# Editing a minibinder against a Clostridiaceae single-stranded DNA-binding protein

Target sequence: MNKVIMVGRITKDSELIQLEGSTRSVIKFVLAVNRRFSKKNEERDADFISVVYWSNYGDKIQPYLLKGKLIGISGKITTRSYTGADGSKKYITEVEADNIQFLENKKENLVQENVM

Starting binder: SEEELEEVVDEIFERLEEALKSEDAEGDDEARYENAIFAAINALNRLVDILEEFPDLSDEEMSEVIIRLLSRRAQELPDDYERVRELIEKLINQ

Computed backbone of the complex, before any changes:
Amino acid sequence: MNKVIMVGRITKDSELIQLEGSTRSVIKFVLAVNRRFSKKNEERDADFISVVYWSNYGDKIQPYLLKGKLIGISGKITTRSYTGADGSKKYITEVEADNIQFLENKKENLVQENVM
Amino acid sequence: SEEELEEVVDEIFERLEEALKSEDAEGDDEARYENAIFAAINALNRLVDILEEFPDLSDEEMSEVIIRLLSRRAQELPDDYERVRELIEKLINQ
């Protein structure tokens, strides 16, 4: 069993990559997933997770996956490998999303941190 | 099978109707609209997956089958469903 569920914000506009010789495309983005605040001097308070999403309609999907969107993702952790310049095998870990949920209406964006 | 295709086509239209209801509903539910559109697109992906099981369909033939199935169902909609027809055309245009 390999299942991941996370909520986060897209860090920059997603990238659409069309595959040669295929109807399939992949949409790639990085999701910022907040950590609990536990230390005063933390420089960052998020994990940055690489996400891929496969679709035959990537050009229709990509415009919804833009910087700042708050989304929920379910999927699985995958790895792929390549040979580094030193001849060693290197691994890249990505989340392969199978479901994406949009969690935020524009009304909810009006007062993010106005509460005292 | 044909039954699977019809079920997926039905789901596509149900999700598009849900998206339009979200636009018309009080509260301006953008997230619900976006989720319905994504669900419709995911159903389109399943339609492609089913058709790829047919070994003699070219990519062009598969596109023609998809367009025909969706257009046929869109013609069955009531006249006040013009917005649903527009969404379908947007999703399948070339």
């Amino acid at each position: 069993m390999n299942k991941v569920i996370m909520v986060g914000r897209i860090t920059k506009d997603s990238e659409l990559i069309q595959l040669e010789g295929s109807t399939r495309s992949v949409i790639k983005f990085v999701l910022a997933v907040n950590r609990r605040f536990s230390k005063k001097n933390e420089e960052r308070d998020a994990d940055f997770i690489s996400v891929v999403y496969w679709s035959n309609y990537g050009d229709k999907i990509q415009p919804y996956l833009l910087k700042g969107k708050l989304i929920g993702i379910s999927g699985k952790i995958t790895t792929r490998s390549y040979t580094g310049a030193d001849g060693s095998k290197k691994y890249i870990t990505e989340v392969e999303a199978d479901n994406i949920q949009f969690l935020e209406n524009k009304k909810e964006n009006l007062v993010q941190e106005n509460v005292m | 099978s044909e039954e699977e295709l019809e079920e997926v086509v039905d789901e596509i239209f149900e999700r598009l109707e849900e998206a339009l209801k979200s636009e018309d509903a009080e509260g301006d539910d953008e997230a619900r609209y976006e989720n319905a559109i994504f669900a419709a697109i995911n159903a389109l992906n399943r339609l492609v997956d089913i058709l790829e099981e047919f070994p003699d369909l070219s990519d062009e033939e598969m596109s023609e089958v998809i367009i025909r199935l969706l257009s046929r169902r869109a013609q069955e909609l009531p006249d006040d469903y013009e917005r649903v027809r527009e969404l379908i055309e947007k999703l399948i245009n070339q």

All structures and outcomes here are computed predictions, not measurements, and real binding may differ.

## Design 1: N35D

Does N35D bind better or worse than the baseline, our best design so far?

Result: Far worse, the model predicts. In the starting binder, N35 on helix 2 lies against target Q101 and F102 and hydrogen-bonds to the F102 backbone. With aspartate, the binder finds no reliable placement, perhaps because aspartate lacks the amide's hydrogen-bond donor.

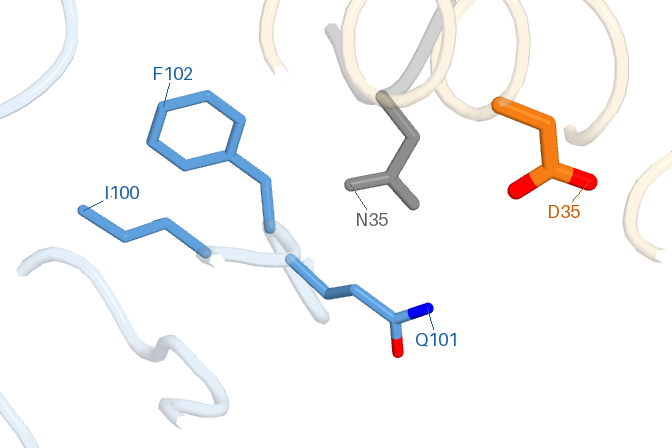
N35D near target I100, Q101 and F102, with the old side chain gray, the new one orange and target residues blue. The close-ups each come from a single predicted structure, whose polar contacts are dashed; the description keeps to bonds found in a majority of the models.

## Design 2: N45D

Would N45D hurt how the binder sticks?

Result: No, it is predicted to help. Binder N45, further along helix 2, hydrogen-bonds to target S55 and the N56 backbone. Aspartate keeps these bonds and adds one to the N56 side chain, suggesting that this site suits hydrogen-bond acceptors. N45D joins the baseline.

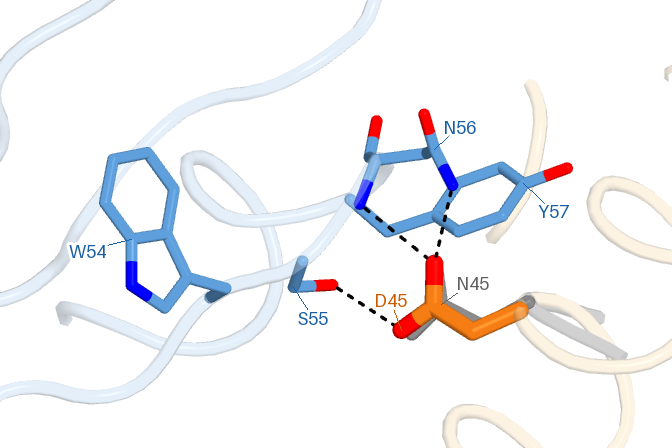
N45D with target W54, S55, N56 and Y57.

## Design 3: K90R

What should we expect K90R to do to binding strength?

Result: Probably nothing. Binder K90, on helix 4, makes a backbone hydrogen bond to target K60. Arginine keeps the positive charge but only grazes K60, so that bond seems dispensable. We keep lysine.

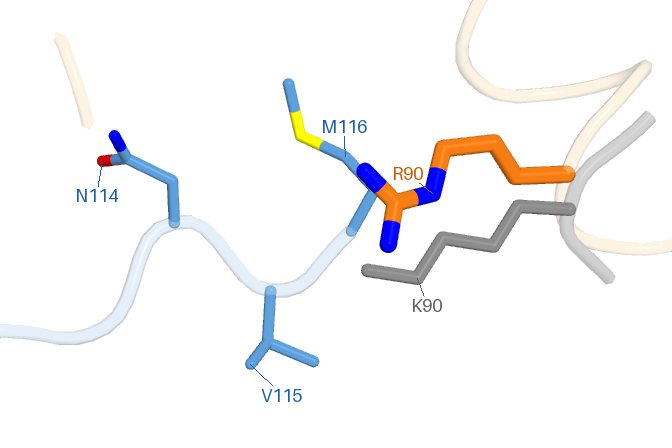
K90R with target N114, V115 and M116.

## Design 4: D45I

Does D45I favor or disfavor binding?

Result: It strongly disfavors predicted binding. Isoleucine's hydrocarbon side chain cannot reproduce aspartate's hydrogen bonds to target S55 and N56, which may be why the model cannot dock this variant with confidence. D45 stays.

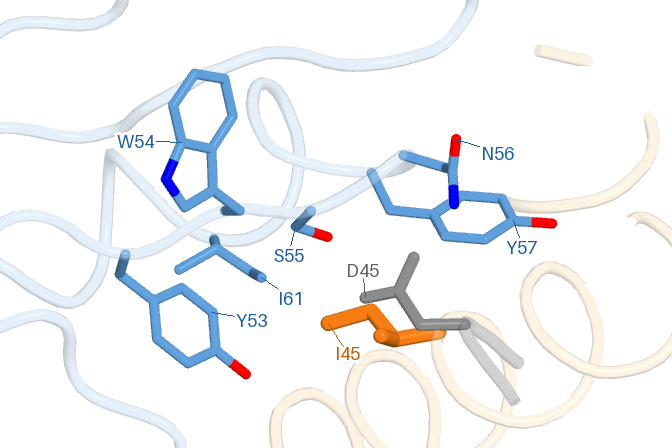
D45I laid onto the baseline's pose, with target Y53 through Y57 and I61.

## Design 5: D28Y

With D28Y as the only difference, would binding remain the same?

Result: Yes, roughly, according to the prediction. Binder loop residue D28 rests against target N105, while the larger tyrosine merely brushes it. Binder E30 gains a salt bridge to target K69, with no net benefit. The edit is set aside.

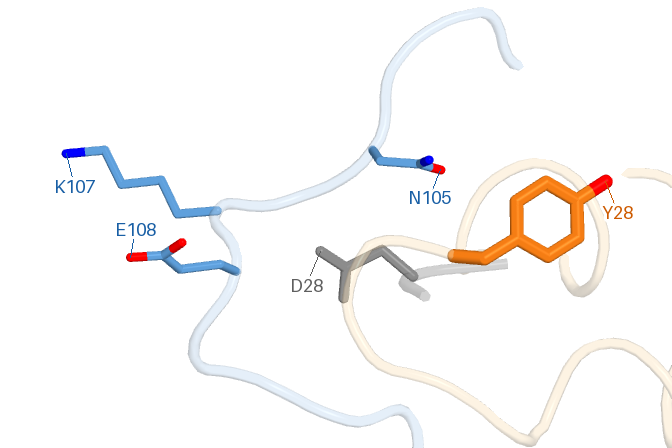
D28Y with target N105, K107 and E108.

## Design 6: F38P

F38P: good idea or bad idea?

Result: Bad idea; predicted binding drops. Binder F38, on helix 2, nestles among hydrophobic target residues I61, L65, I100 and F102. Proline contacts Y64 and F102 instead, and the binder shifts. Binder N35 and D45 gain hydrogen bonds to target K69 and Y53 respectively, but E30 and A31 lose theirs to target N105. Proline probably fills the patch poorly and may strain the helix. F38 stays.

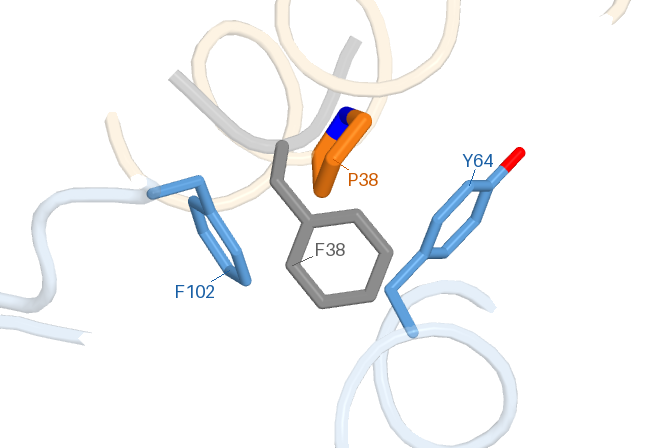
F38P with target Y64 and F102, the old binder laid onto the new pose.

## Design 7: K90Y

Does K90Y bind better or worse than the baseline?

Result: Neither; the prediction is about the same. Tyrosine leans on target K60 in place of the backbone hydrogen bond. With lysine, arginine and tyrosine faring alike, this position appears tolerant. The baseline is unchanged.

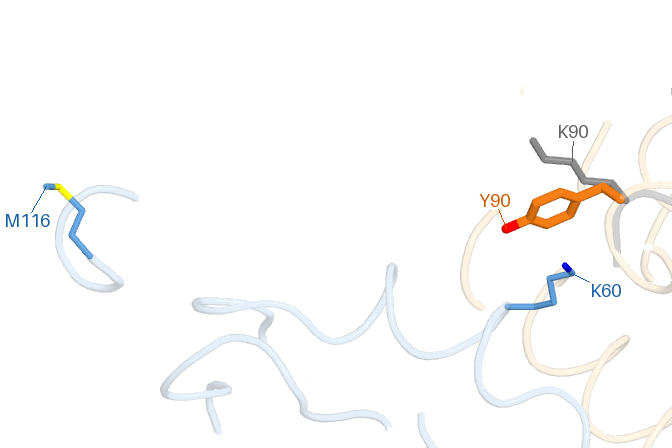
K90Y with target K60 and M116.

## Design 8: E52M

Would E52M hurt binding?

Result: No, likely no real effect. Binder E52, on helix 2, forms a salt bridge with target R24. Uncharged methionine makes no lasting contact, and binder D59 also leaves target T23. Neither contact seems essential, and the edit is not kept.

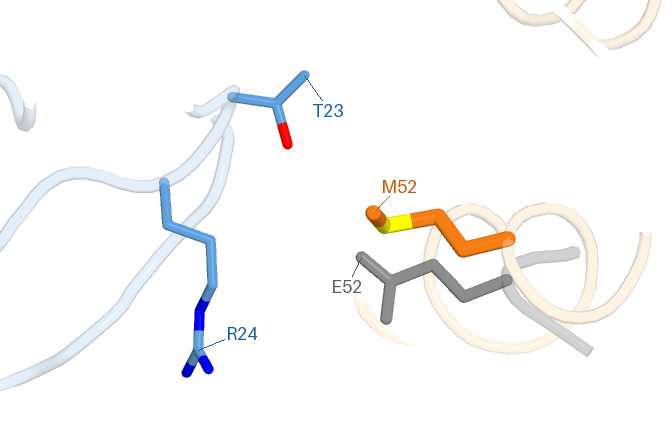
E52M with target T23 and R24.

## Design 9: D49H

What might D49H do to binding strength?

Result: Probably nothing. Binder D49, roughly a helical turn from E52, also pairs with target R24, whereas histidine has no consistent partner. Exposed salt bridges often contribute little because water competes for the charges, which could apply here. We keep D49.

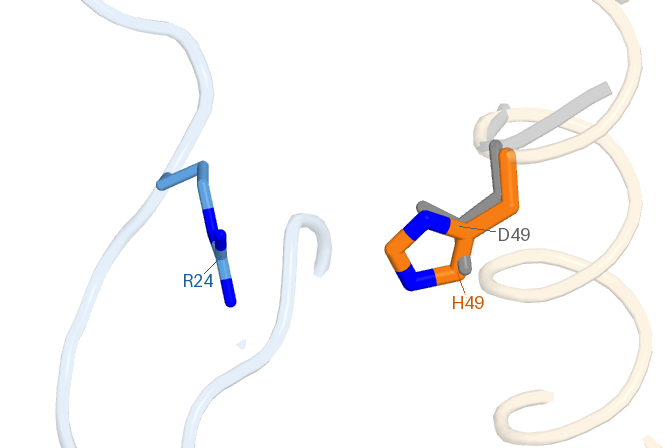
D49H with target R24.

## Design 10: N35V

Is N35V favorable or unfavorable for binding?

Result: Highly unfavorable, by prediction. Valine has no polar group to replace asparagine's hydrogen bond to the target F102 backbone, and no dependable complex emerges. N35 stays.

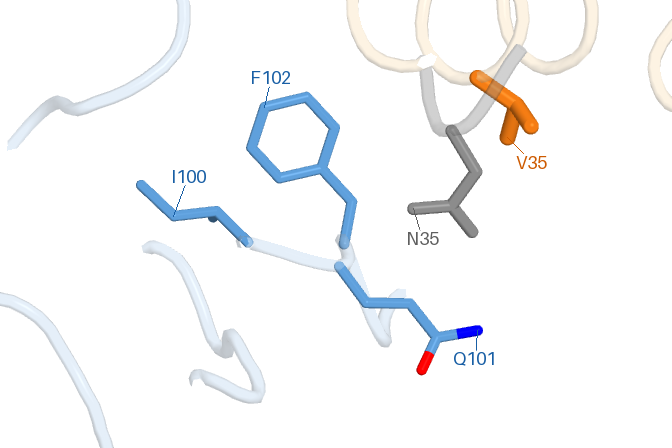
N35V with target I100, Q101 and F102.

## Design 11: N35L

If only N35L differed from the baseline, would binding hold?

Result: No, it is expected to fall sharply. Leucine is close to asparagine in size, yet the binder again has no convincing placement. Filling the space beside target Q101 and F102 seems insufficient without the hydrogen bond. N35 stays.

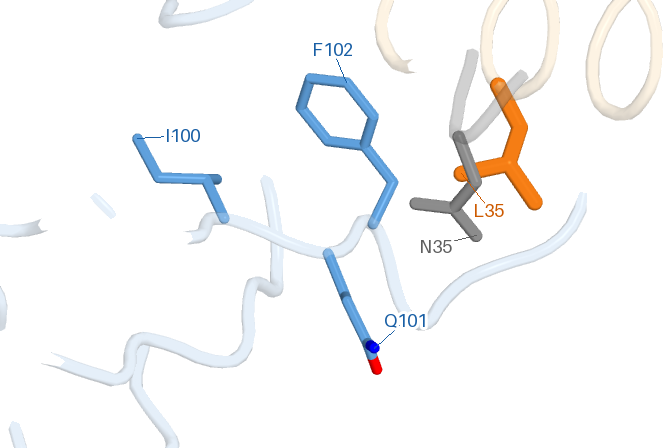
N35L with target I100, Q101 and F102.

## Design 12: N42Q

Is N42Q a good idea or a bad one?

Result: Good idea; predicted affinity rises. Binder N42, on helix 2, hydrogen-bonds to target Y53. Glutamine keeps that bond and also reaches the target D98 backbone, presumably thanks to its extra carbon. Binder A31 loses touch with target F102, but the trade is favorable. N42Q joins N45D in the baseline.

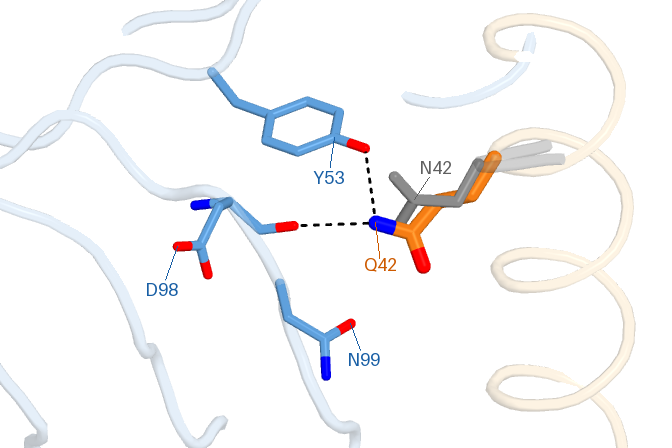
N42Q with target Y53, D98 and N99.

## Design 13: D45S

Is D45S a stronger or weaker binder than the baseline?

Result: Much weaker, in the model. Aspartate's hydrogen bonds give way to glancing contact with target S55, N56 and Y57. Serine is polar but probably too short to reach the partners that aspartate and asparagine can. D45 stays.

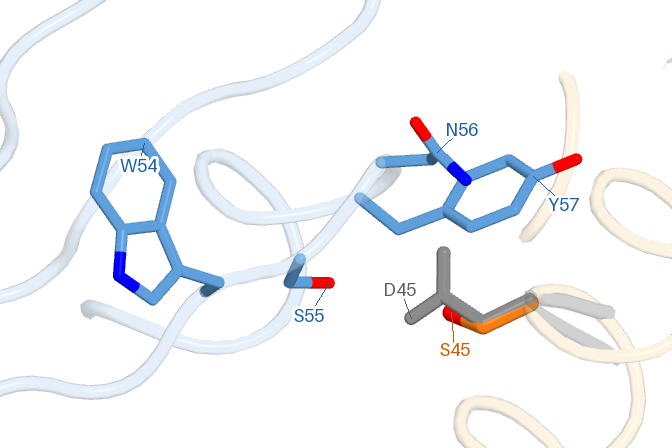
D45S with target W54, S55, N56 and Y57.

## Design 14: E30G

Would E30G weaken the binder's hold?

Result: No, little change is predicted. Binder E30, early in helix 2, makes a backbone hydrogen bond to target N105, and glycine leaves only a faint contact. Both this bond and the glutamate side chain appear expendable. The edit is not carried forward.

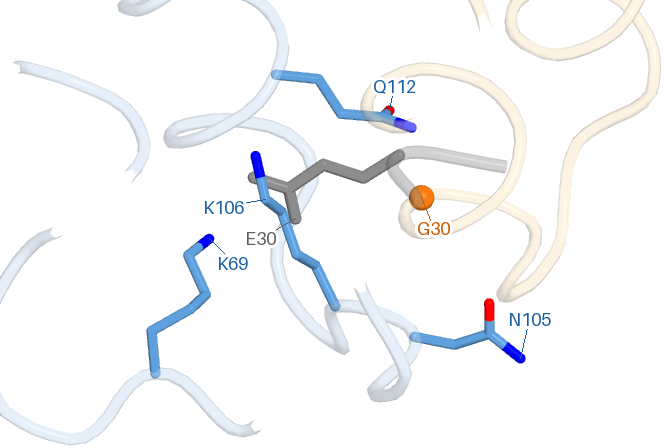
E30G with target K69, N105, K106 and Q112.

## Design 15: Q42Y

What effect should Q42Y have on binding?

Result: It should weaken it greatly. Tyrosine loses glutamine's hydrogen bonds to target Y53 and D98, only skimming D98. Binder F38 trades target Y53 for Y64 and L65, while binder I41 and V48 lose target K60 and Y57 respectively. The ring probably fits poorly where either amide could hydrogen-bond. Q42 stays.

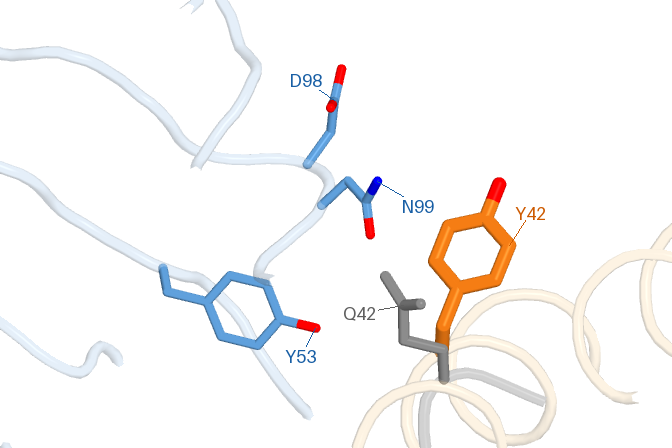
Q42Y with target Y53, D98 and N99.

## Design 16: N35W

Does N35W work for or against binding?

Result: Heavily against, the model suggests. Tryptophan lies against target F102 and E104 but loses the hydrogen bond to the F102 backbone, and the binder moves. Binder F38 and Q42 find new contacts, while E30 and A31 release target N105 and binder I37 leaves target Y64. Bulk seems no substitute for the amide, so N35 stays.

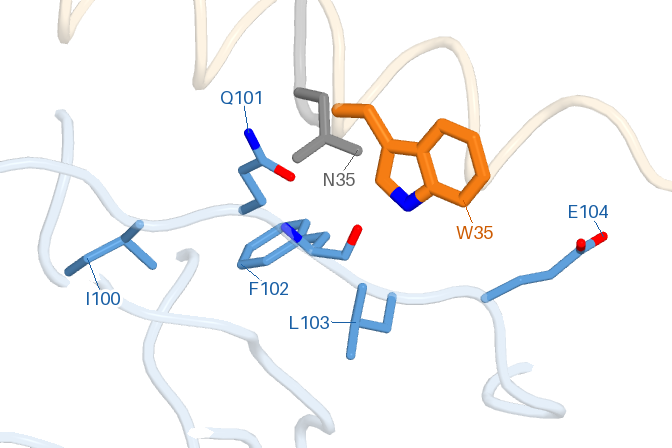
N35W with target I100 through E104.

## Design 17: A25I

Would binding stay the same with A25I alone?

Result: No, it is predicted to decrease. Neither alanine nor isoleucine at this binder loop position contacts the target consistently, and binder D49 even gains a salt bridge to target R24. The contacts do not explain the drop. We keep A25.

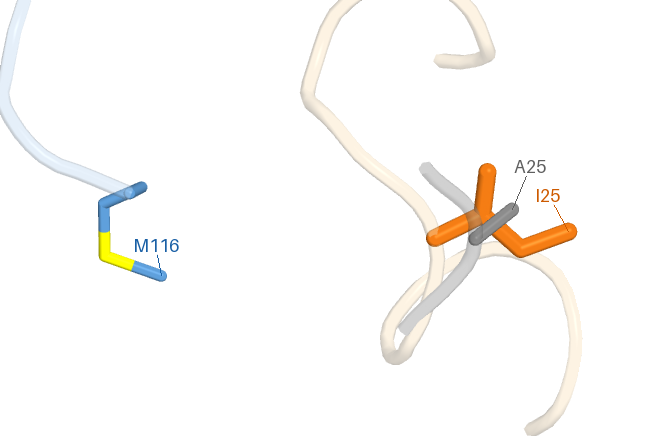
A25I with target M116.

## Design 18: V48W

V48W: good or bad for binding?

Result: Good; modelled affinity rises. Binder V48, on helix 2, touches target N56 and Y57. Tryptophan keeps both, extends to T23 and hydrogen-bonds to Y57, while binder D45 also settles against Y57. The broad ring and its NH donor plausibly suit this partly aromatic, partly polar surface. V48W joins the baseline.

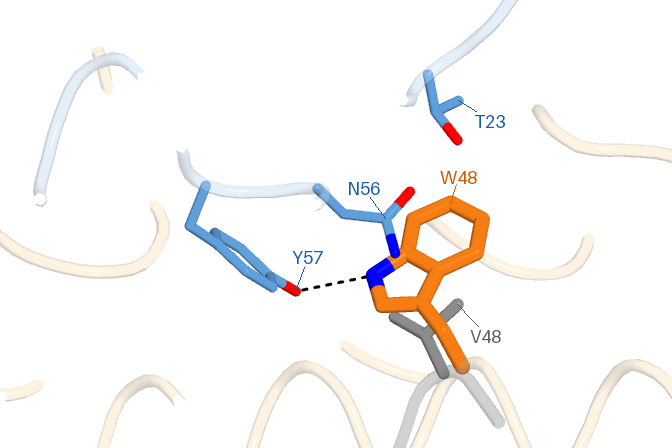
V48W with target T23, N56 and Y57.

## The finished binder

The best design combines N42Q, N45D and V48W. It is predicted to bind far better than the starting binder, with a confidently modelled interface.

Final sequence: SEEELEEVVDEIFERLEEALKSEDAEGDDEARYENAIFAAIQALDRLWDILEEFPDLSDEEMSEVIIRLLSRRAQELPDDYERVRELIEKLINQ

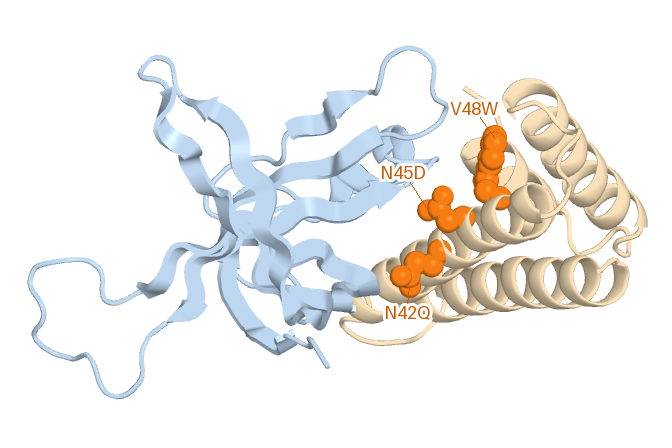
The final complex, with the target pale blue, the binder pale orange and side chains that differ from the start as orange spheres.

## What this target wants

The predictions favor an interface carried by binder helix 2, with well-matched polar side chains. Position 35 prefers asparagine, bonded to the target F102 backbone, over aspartate, valine, leucine or tryptophan. Position 42 favors glutamine, reaching target Y53 and D98; avoid tyrosine. Position 45 favors aspartate, ahead of asparagine, for target S55 and N56; avoid isoleucine and serine.

Aromatic bulk is favored at binder 38, where phenylalanine meets target Y53, I61, I100 and F102, and at 48, where tryptophan covers target T23, N56 and Y57. Binder E34, I37, I41 and L44 complete this face, with E34 salt-bridged to target K69, though none was tested.

Binder positions 28, 30, 49, 52 and 90 tolerate the edits tried without predicted gain. Avoid proline at 38, and also isoleucine at 25, despite its lack of consistent target contact.